The target is a FabA-like domain from a Deltaproteobacteria bacterium.

Target sequence: MTESSNTWLPLRNVHTTPEGRWESNAQFGSSAEWFSGHFEGYPLLPGVTLLALAAETVKIKGREEGRTLGVLSLLGVRFKDFVFPGSELLISIAAMPPFARANLDFQITCQDKVAAQGVLIVTENAPCE

Starting binder sequence: QNLYYPDFELTVKFEGKSEEEVKEQILRQFKRGRASSEIVRSIVGNDELLMLFIRRMKDSLKQ

Predicted starting complex, target first:
Amino acid sequence: MTESSNTWLPLRNVHTTPEGRWESNAQFGSSAEWFSGHFEGYPLLPGVTLLALAAETVKIKGREEGRTLGVLSLLGVRFKDFVFPGSELLISIAAMPPFARANLDFQITCQDKVAAQGVLIVTENAPCE
Amino acid sequence: QNLYYPDFELTVKFEGKSEEEVKEQILRQFKRGRASSEIVRSIVGNDELLMLFIRRMKDSLKQ
């Protein structure tokens, strides 16, 4: 069970499911900086924050497996629901196979509804020599 | 009026792009998709939040 030390992307419960997917959780309180100026009287998590959570999950899982993974591109991203302060988020991503590059399906759900989904194009950077 | 996400897809390339090129890439897609200003702001936030997002994504390539 792994937590992120990144205060902007505070992941919890980063793990591999029995089905082989990479999953994590996140929750943002109303004081999180992502809500700053967004919007007055109606705090709403930016859609792009969800994408950053997916990328951070990949980065953490890669490091746990001794791999340095980076996100080259996002493909076909769709946003389907708004996220408000205090909502529990579930990030679910296909695990990176033993290839140097792969397309990983991801989705982020909020209270059992898909908030965002798409594909991460992920590369494994060579270790330092 | 009701806030809802239109049926459009966002595709973003980070490798080989400056932060500003990534920003323009994103904003151009919203113009092409004819998303309302409220929808655009709900996705990208403001300039500061958008640049924070872009910076975080590009940092994943520096490791």

All structures and binding effects described here are inferred by computation, not observed in experiments.

The starting binder is the current lead, and the first design changes T to V at position 11 and F to Y at position 53. T11, on the binder's strand, touches target L75 and hydrogen-bonds to the backbone of target G76. F53, on its third helix, rests against target V48, L51 and A52. The pair is predicted to destabilize the complex greatly. V11 cannot make the hydrogen bond, and binder E15 loses its backbone bond to target L72. Y53 keeps its neighbors but brings a hydroxyl to a nonpolar patch. Either substitution could be responsible.

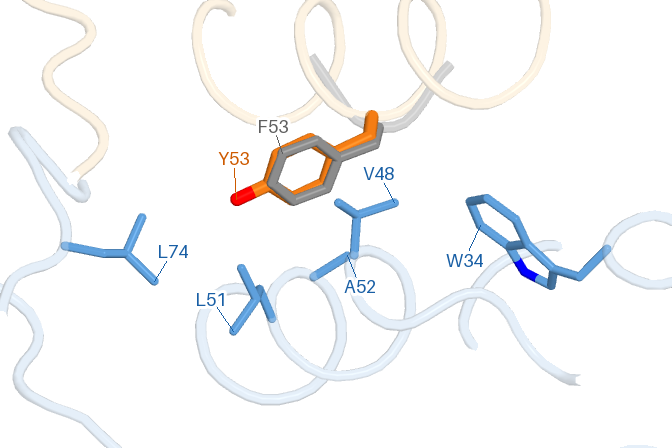
F to Y at position 53 near target V48, L51 and A52, with the old side chain gray, the new one orange and target residues blue. Dashes in these pictures mark polar contacts in a single prediction; the text counts only contacts that most of the models share.

The next design has S to P at position 42, F to M at position 53 and S to V at position 60. S42, in the second helix, touches target F82 and forms a backbone hydrogen bond with target G47, while S60 bonds to the backbone of target V71. Computed binding goes down sharply. P42 keeps the G47 bond, but V60 forfeits the V71 bond, and M53 trades target L51 and A52 for W34. Poorer filling of that nonpolar patch may contribute.

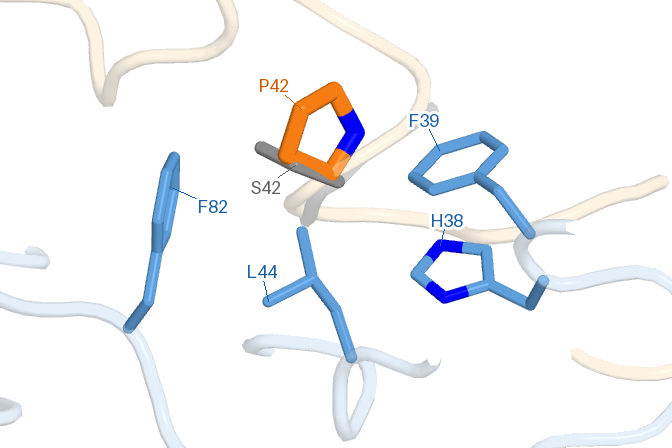
S to P at position 42, with target H38, F39, L44 and F82.

K to G at position 13 comes with L to K at position 61. K13 only grazes target L72 and S73, whereas L61 lies against target G70, V71 and L72. This design is expected to hurt binding. K61 makes only glancing contacts, and the binder again loses the backbone bond at E15. A charged side chain probably suits this surface poorly, although glycine may also loosen the strand.

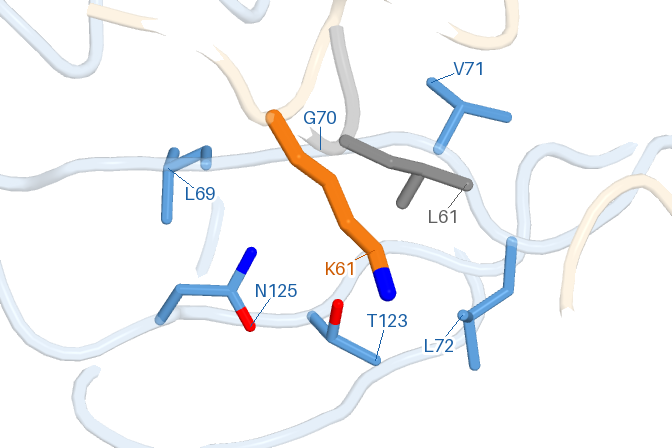
L to K at position 61, with target G70, V71 and L72.

Another design combines N to S at position 46 with F to Y at position 53. N46, in a loop, hydrogen-bonds to the backbone of target S36, and F53 occupies the nonpolar patch. The combination is computed to be unfavorable. S46 has no lasting contact, and binder M57 slips off target L74. Tyrosine has now appeared in two weaker designs, which casts suspicion on its hydroxyl without isolating it.

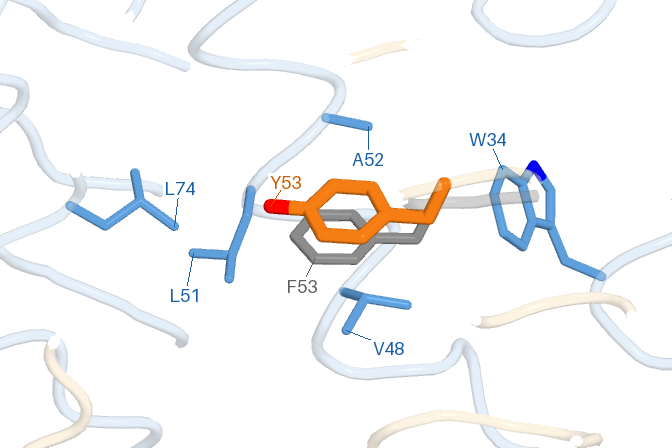
F to Y at position 53, with target W34, V48, L51, A52 and L74.

The substitutions that follow are E to D at position 9, E to D at position 15 and E to Q at position 20. E9 forms a salt bridge with target R78, E15 touches and pairs backbones with target L72, and E20 has no regular partner. Computed binding stays about level. Both aspartates preserve the contacts, so the extra length of glutamate seems unnecessary.

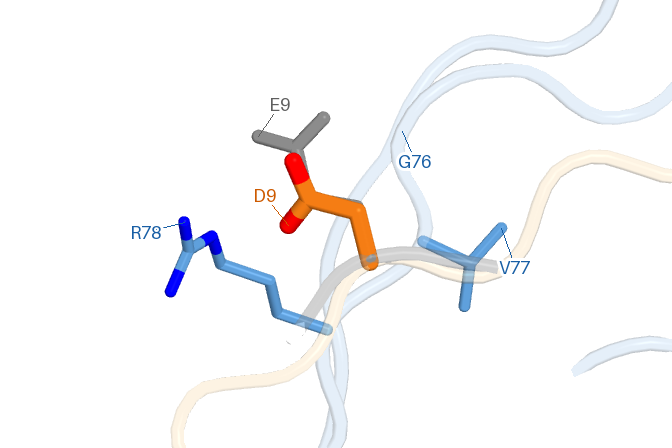
E to D at position 9, with target G76, V77 and R78.

E to K at position 9 is joined by I to H at position 39 and G to R at position 45. E9 bridges to target R78, I39 brushes target F82, and G45 brushes target H38 and P46. Little change in binding is predicted. K9 loses the salt bridge, H39 makes no stable contact, and R45 bonds to the backbones of target E33 and W34. Either the bridge matters little or the gains offset its loss.

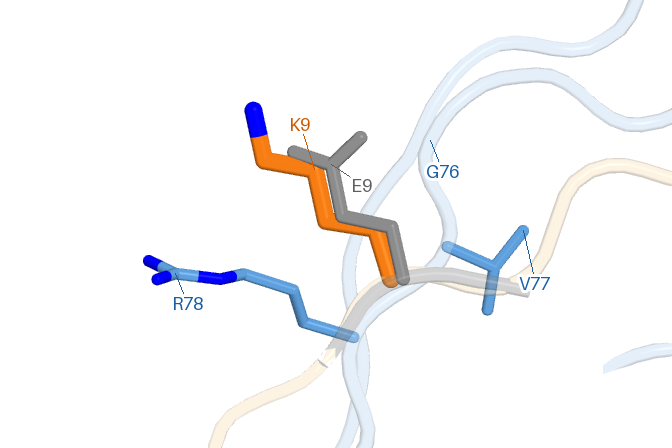
E to K at position 9, with target G76, V77 and R78.

Methionine enters twice, as F to M at position 8 and L to M at position 61. F8 skims target V77 and R78, and L61 covers target G70 through L72. The design is computed to be neutral. M8 remains peripheral, and M61 holds on to V71 and L72. Unlike lysine, methionine keeps the nonpolar character that this site appears to prefer.

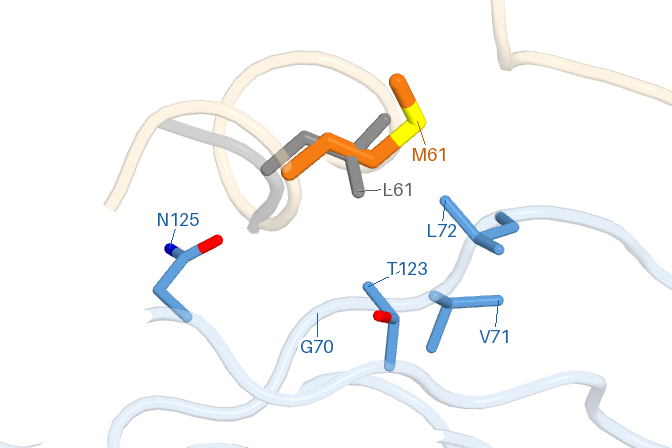
L to M at position 61, with target G70, V71 and L72.

In the binder's opening loop come L to K at position 3 and D to E at position 7. L3 leans on target F82, and D7 forms a salt bridge with target R78. These are expected neither to help nor to hurt appreciably. K3 leaves the target and E7 scarcely reaches R78, suggesting that both original contacts are dispensable.

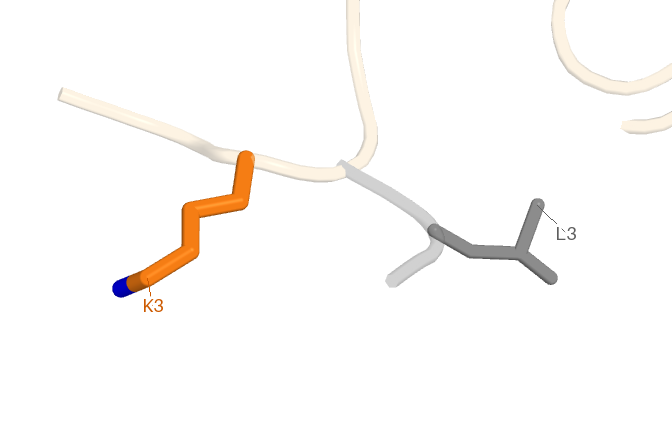
L to K at position 3, with the old binder overlaid on the new pose and no target residue near enough to draw.

The next design carries F to M at position 8, E to Q at position 9 and F to E at position 53. F8 and E9 lie by target R78, and F53 lies on target V48, L51 and A52. It is predicted to impair binding severely, and the binder cannot be placed reliably. Since M8 and a loss of the acid at position 9 were tolerated earlier, the likeliest cause is the cost of burying a charge at position 53.

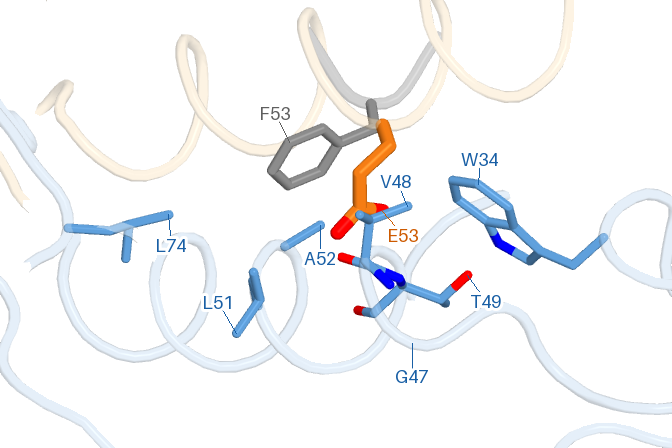
F to E at position 53, overlaid on the lead's pose, with target V48, L51 and A52.

Y to K at position 5 accompanies E to F at position 15. Y5 spreads across target F79, K80, D81 and F82, and E15 pairs with target L72. Computed binding goes down steeply, leaving no trustworthy arrangement to inspect. Loss of the broad tyrosine contact is a plausible cause, but so is the bulky ring at position 15.

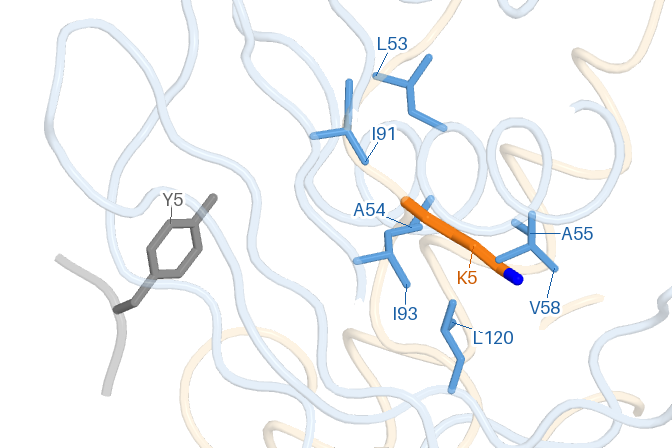
Y to K at position 5, overlaid on the lead's pose, with target residues including L53, A54, A55 and V58.

S to L at position 42 is paired with L to H at position 49. S42 touches target F82 and bonds to target G47, and L49, in the third helix, touches target W34. This design is predicted to stabilize the complex and becomes the current lead. L42 retains the backbone bond while nestling among target F39, L44 and F82. H49 stays on W34 and adds hydrogen bonds to the backbones of target E33 and W34. Fuller hydrophobic burial and the new polar bonds may both contribute.

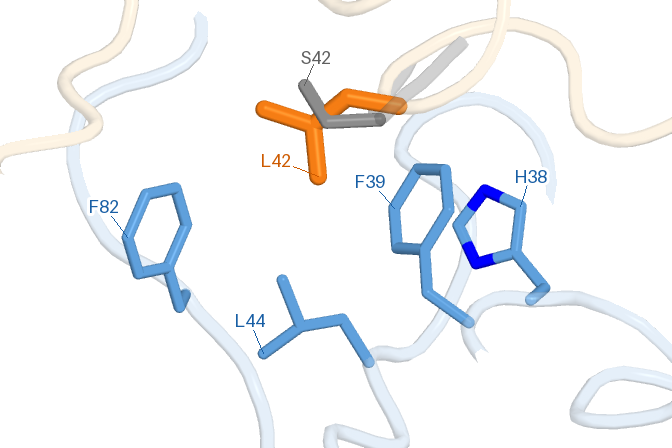
S to L at position 42, with target H38, F39, L44 and F82.

The following design has F to L at position 8, L to F at position 10 and V to S at position 12. F8 is peripheral, but L10 pairs backbones with target G76 and V77, and V12 with target L74. The set is computed to be highly unfavorable, with no dependable bound structure. A larger side chain at position 10 may crowd the pairing, while serine favors a strand less than valine does.

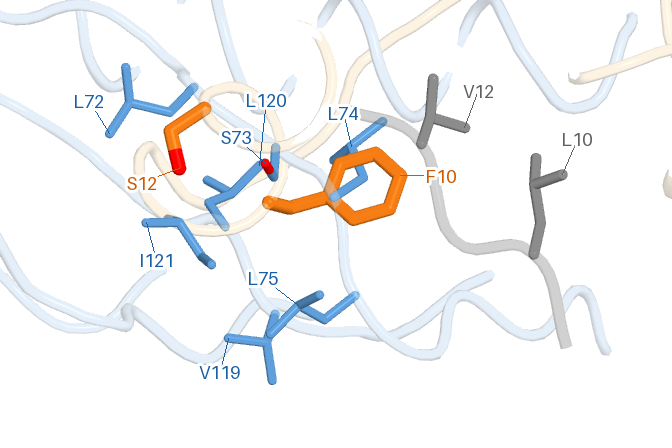
L to F at position 10 and V to S at position 12, overlaid on the lead's pose, with target L72 through L75.

Next are E to D at position 9, V to I at position 12 and K to M at position 62. E9 bridges to target R78, V12 meets target L74 through its backbone, and K62 has no consistent contact. Computed binding goes up, making this the current lead. D9 keeps the bridge, I12 adds side-chain contact with L74, and M62 reaches target C128, although binder T11 loses its contacts. D9 was earlier part of a neutral design, so the added nonpolar contacts are the likelier explanation.

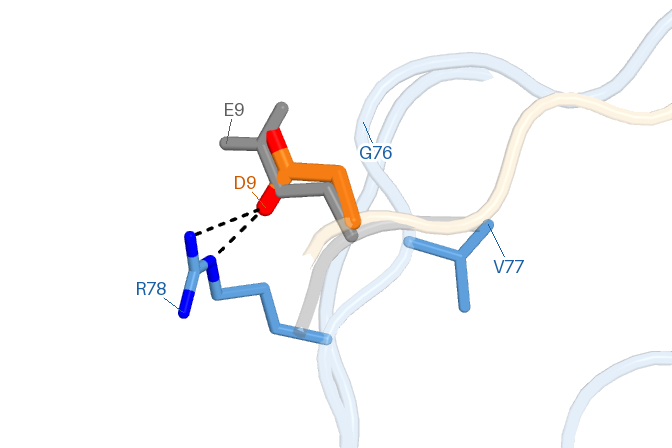
E to D at position 9, with target G76, V77 and R78.

E to V at position 15, G to A at position 33 and R to F at position 56 come together. E15 pairs with target L72, and G33 lies off the interface. In the current lead, R56 touches target L9 and bridges to target E56, but sits near the like charge of target K59. The design is predicted to improve binding and takes over as the current lead. F56 settles against target N6, W8, L9 and W34, plausibly gaining aromatic contact while removing a repulsion. V15 preserves the pairing and A33 may steady the first helix, so the credit cannot be assigned to one substitution.

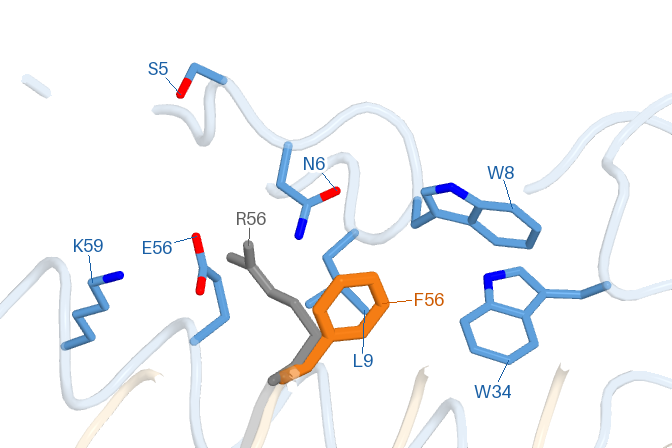
R to F at position 56, with target N6, W8, L9, W34, E56 and K59.

A further design makes A to V at position 35, L to K at position 52 and S to T at position 60. A35 has no regular partner, L52 touches target W8, and S60 bonds to target V71. Predicted binding is essentially unchanged. T60 keeps its hydrogen bond, and K52 adds a salt bridge to target E33. Binder F56 loses target N6 and W34, which may cancel any gain.

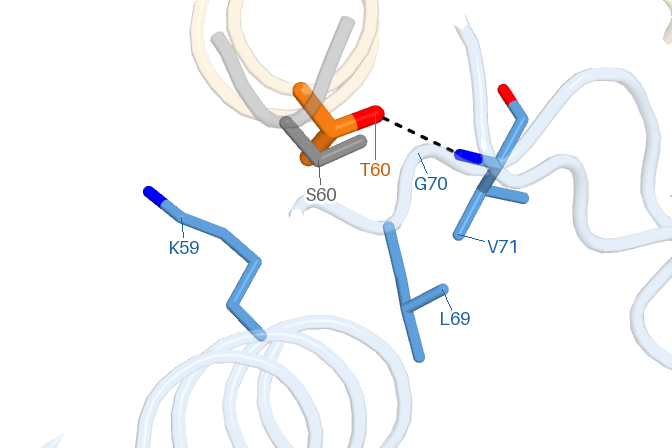
S to T at position 60, with target K59, L69, G70 and V71.

Along the binder's strand and the adjoining loop come L to N at position 10, I to V at position 12 and V to L at position 15. The old residues pair backbones with target G76 and V77, L74, and L72, respectively. The changes are expected to hurt. All three positions lose their backbone bonds as the segment shifts. Valine supported the pairing at position 12 before, so N10, a poor strand former, is a more likely culprit, perhaps together with L15.

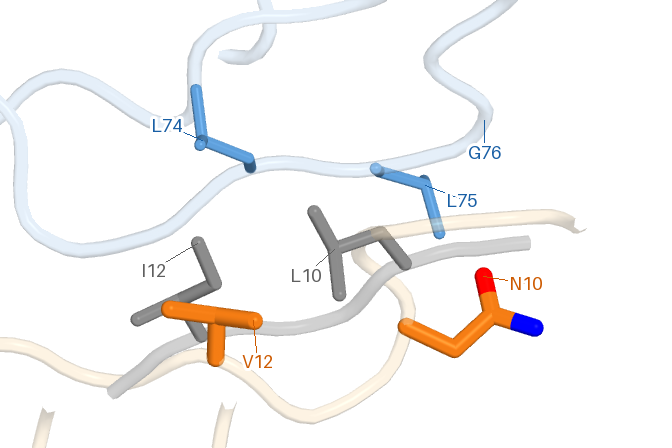
L to N at position 10 and I to V at position 12, with the old binder overlaid on the new pose beside target L74, L75 and G76.

D to E at position 9 comes with F to M at position 56 and M to T at position 57. D9 bridges to target R78, F56 lies by target W8 and W34, and M57 reaches target A55, V71 and L74. The complex is predicted to be strongly destabilized, and the binder's placement becomes uncertain. E9 served in earlier leads, which points to the lost ring at position 56, the shorter and more polar T57, or both.

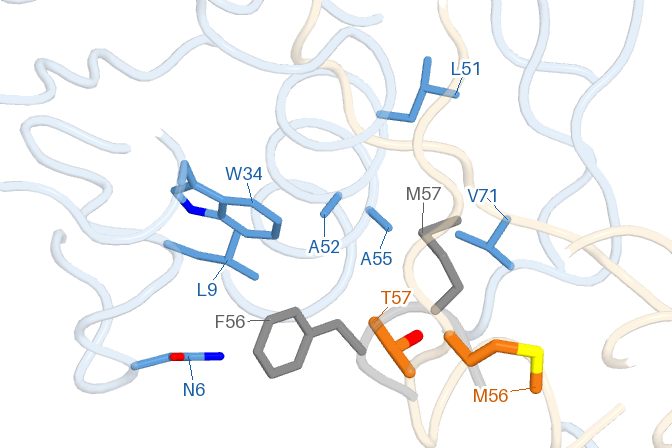
F to M at position 56 and M to T at position 57, overlaid on the lead's pose, with target L9, W34, A55 and V71.

D to N at position 7 is combined with L to K at position 52. D7 bridges to target R78, and L52 touches target W8. Computed binding hardly moves, and the current lead stands. N7 replaces the salt bridge with a hydrogen bond, and K52 still lies along W8, so both sites seem permissive.

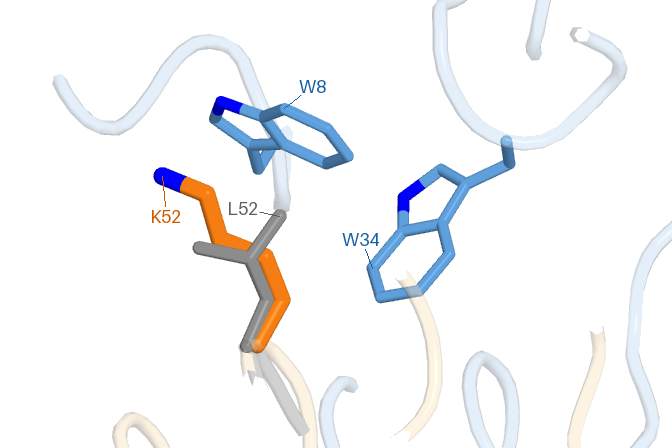
L to K at position 52, with target W8 and W34.

The best design overall carries D9, I12, V15, A33, L42, H49, F56 and M62, and is predicted to bind far better than the starting binder.

Final binder sequence: QNLYYPDFDLTIKFVGKSEEEVKEQILRQFKRARASSEIVRLIVGNDEHLMLFIRFMKDSLMQ

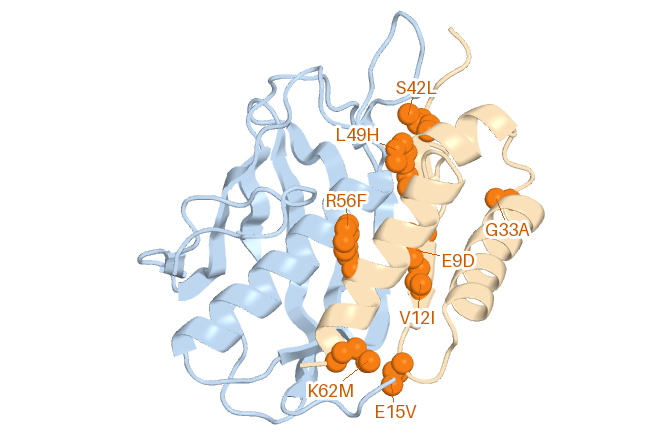
The whole final complex, with the target pale blue, the binder pale orange and side chains that differ from the start as orange spheres.

Against this target, the predictions favor a binder whose positions 10 to 15 pair backbones with the target strand from L72 to V77. Leucine at position 10, threonine at 11, and isoleucine or valine at 12 support that pairing, and tyrosine at 5 covers target F79 through F82. Binder positions 41 to 43 bond to the target backbone at G37, H38, G47 and V48, with leucine at 42 filling the space among target F39, L44 and F82.

On the binder's third helix, the predictions favor histidine at 49 beside target E33 and W34, phenylalanine at 53 on target V48 and L51, phenylalanine at 56 against the target tryptophans, and methionine at 57. A small hydroxyl side chain suits position 60, and leucine or methionine suits 61. Binder positions 3, 7, 9 and 52 are forgiving, and individual salt bridges to target R78 appear optional. The changes to avoid, inferred from combined substitutions, are polar or charged groups at 53, 57 or 61, loss of the rings at 5 or 53, and residues that crowd or loosen the paired strand.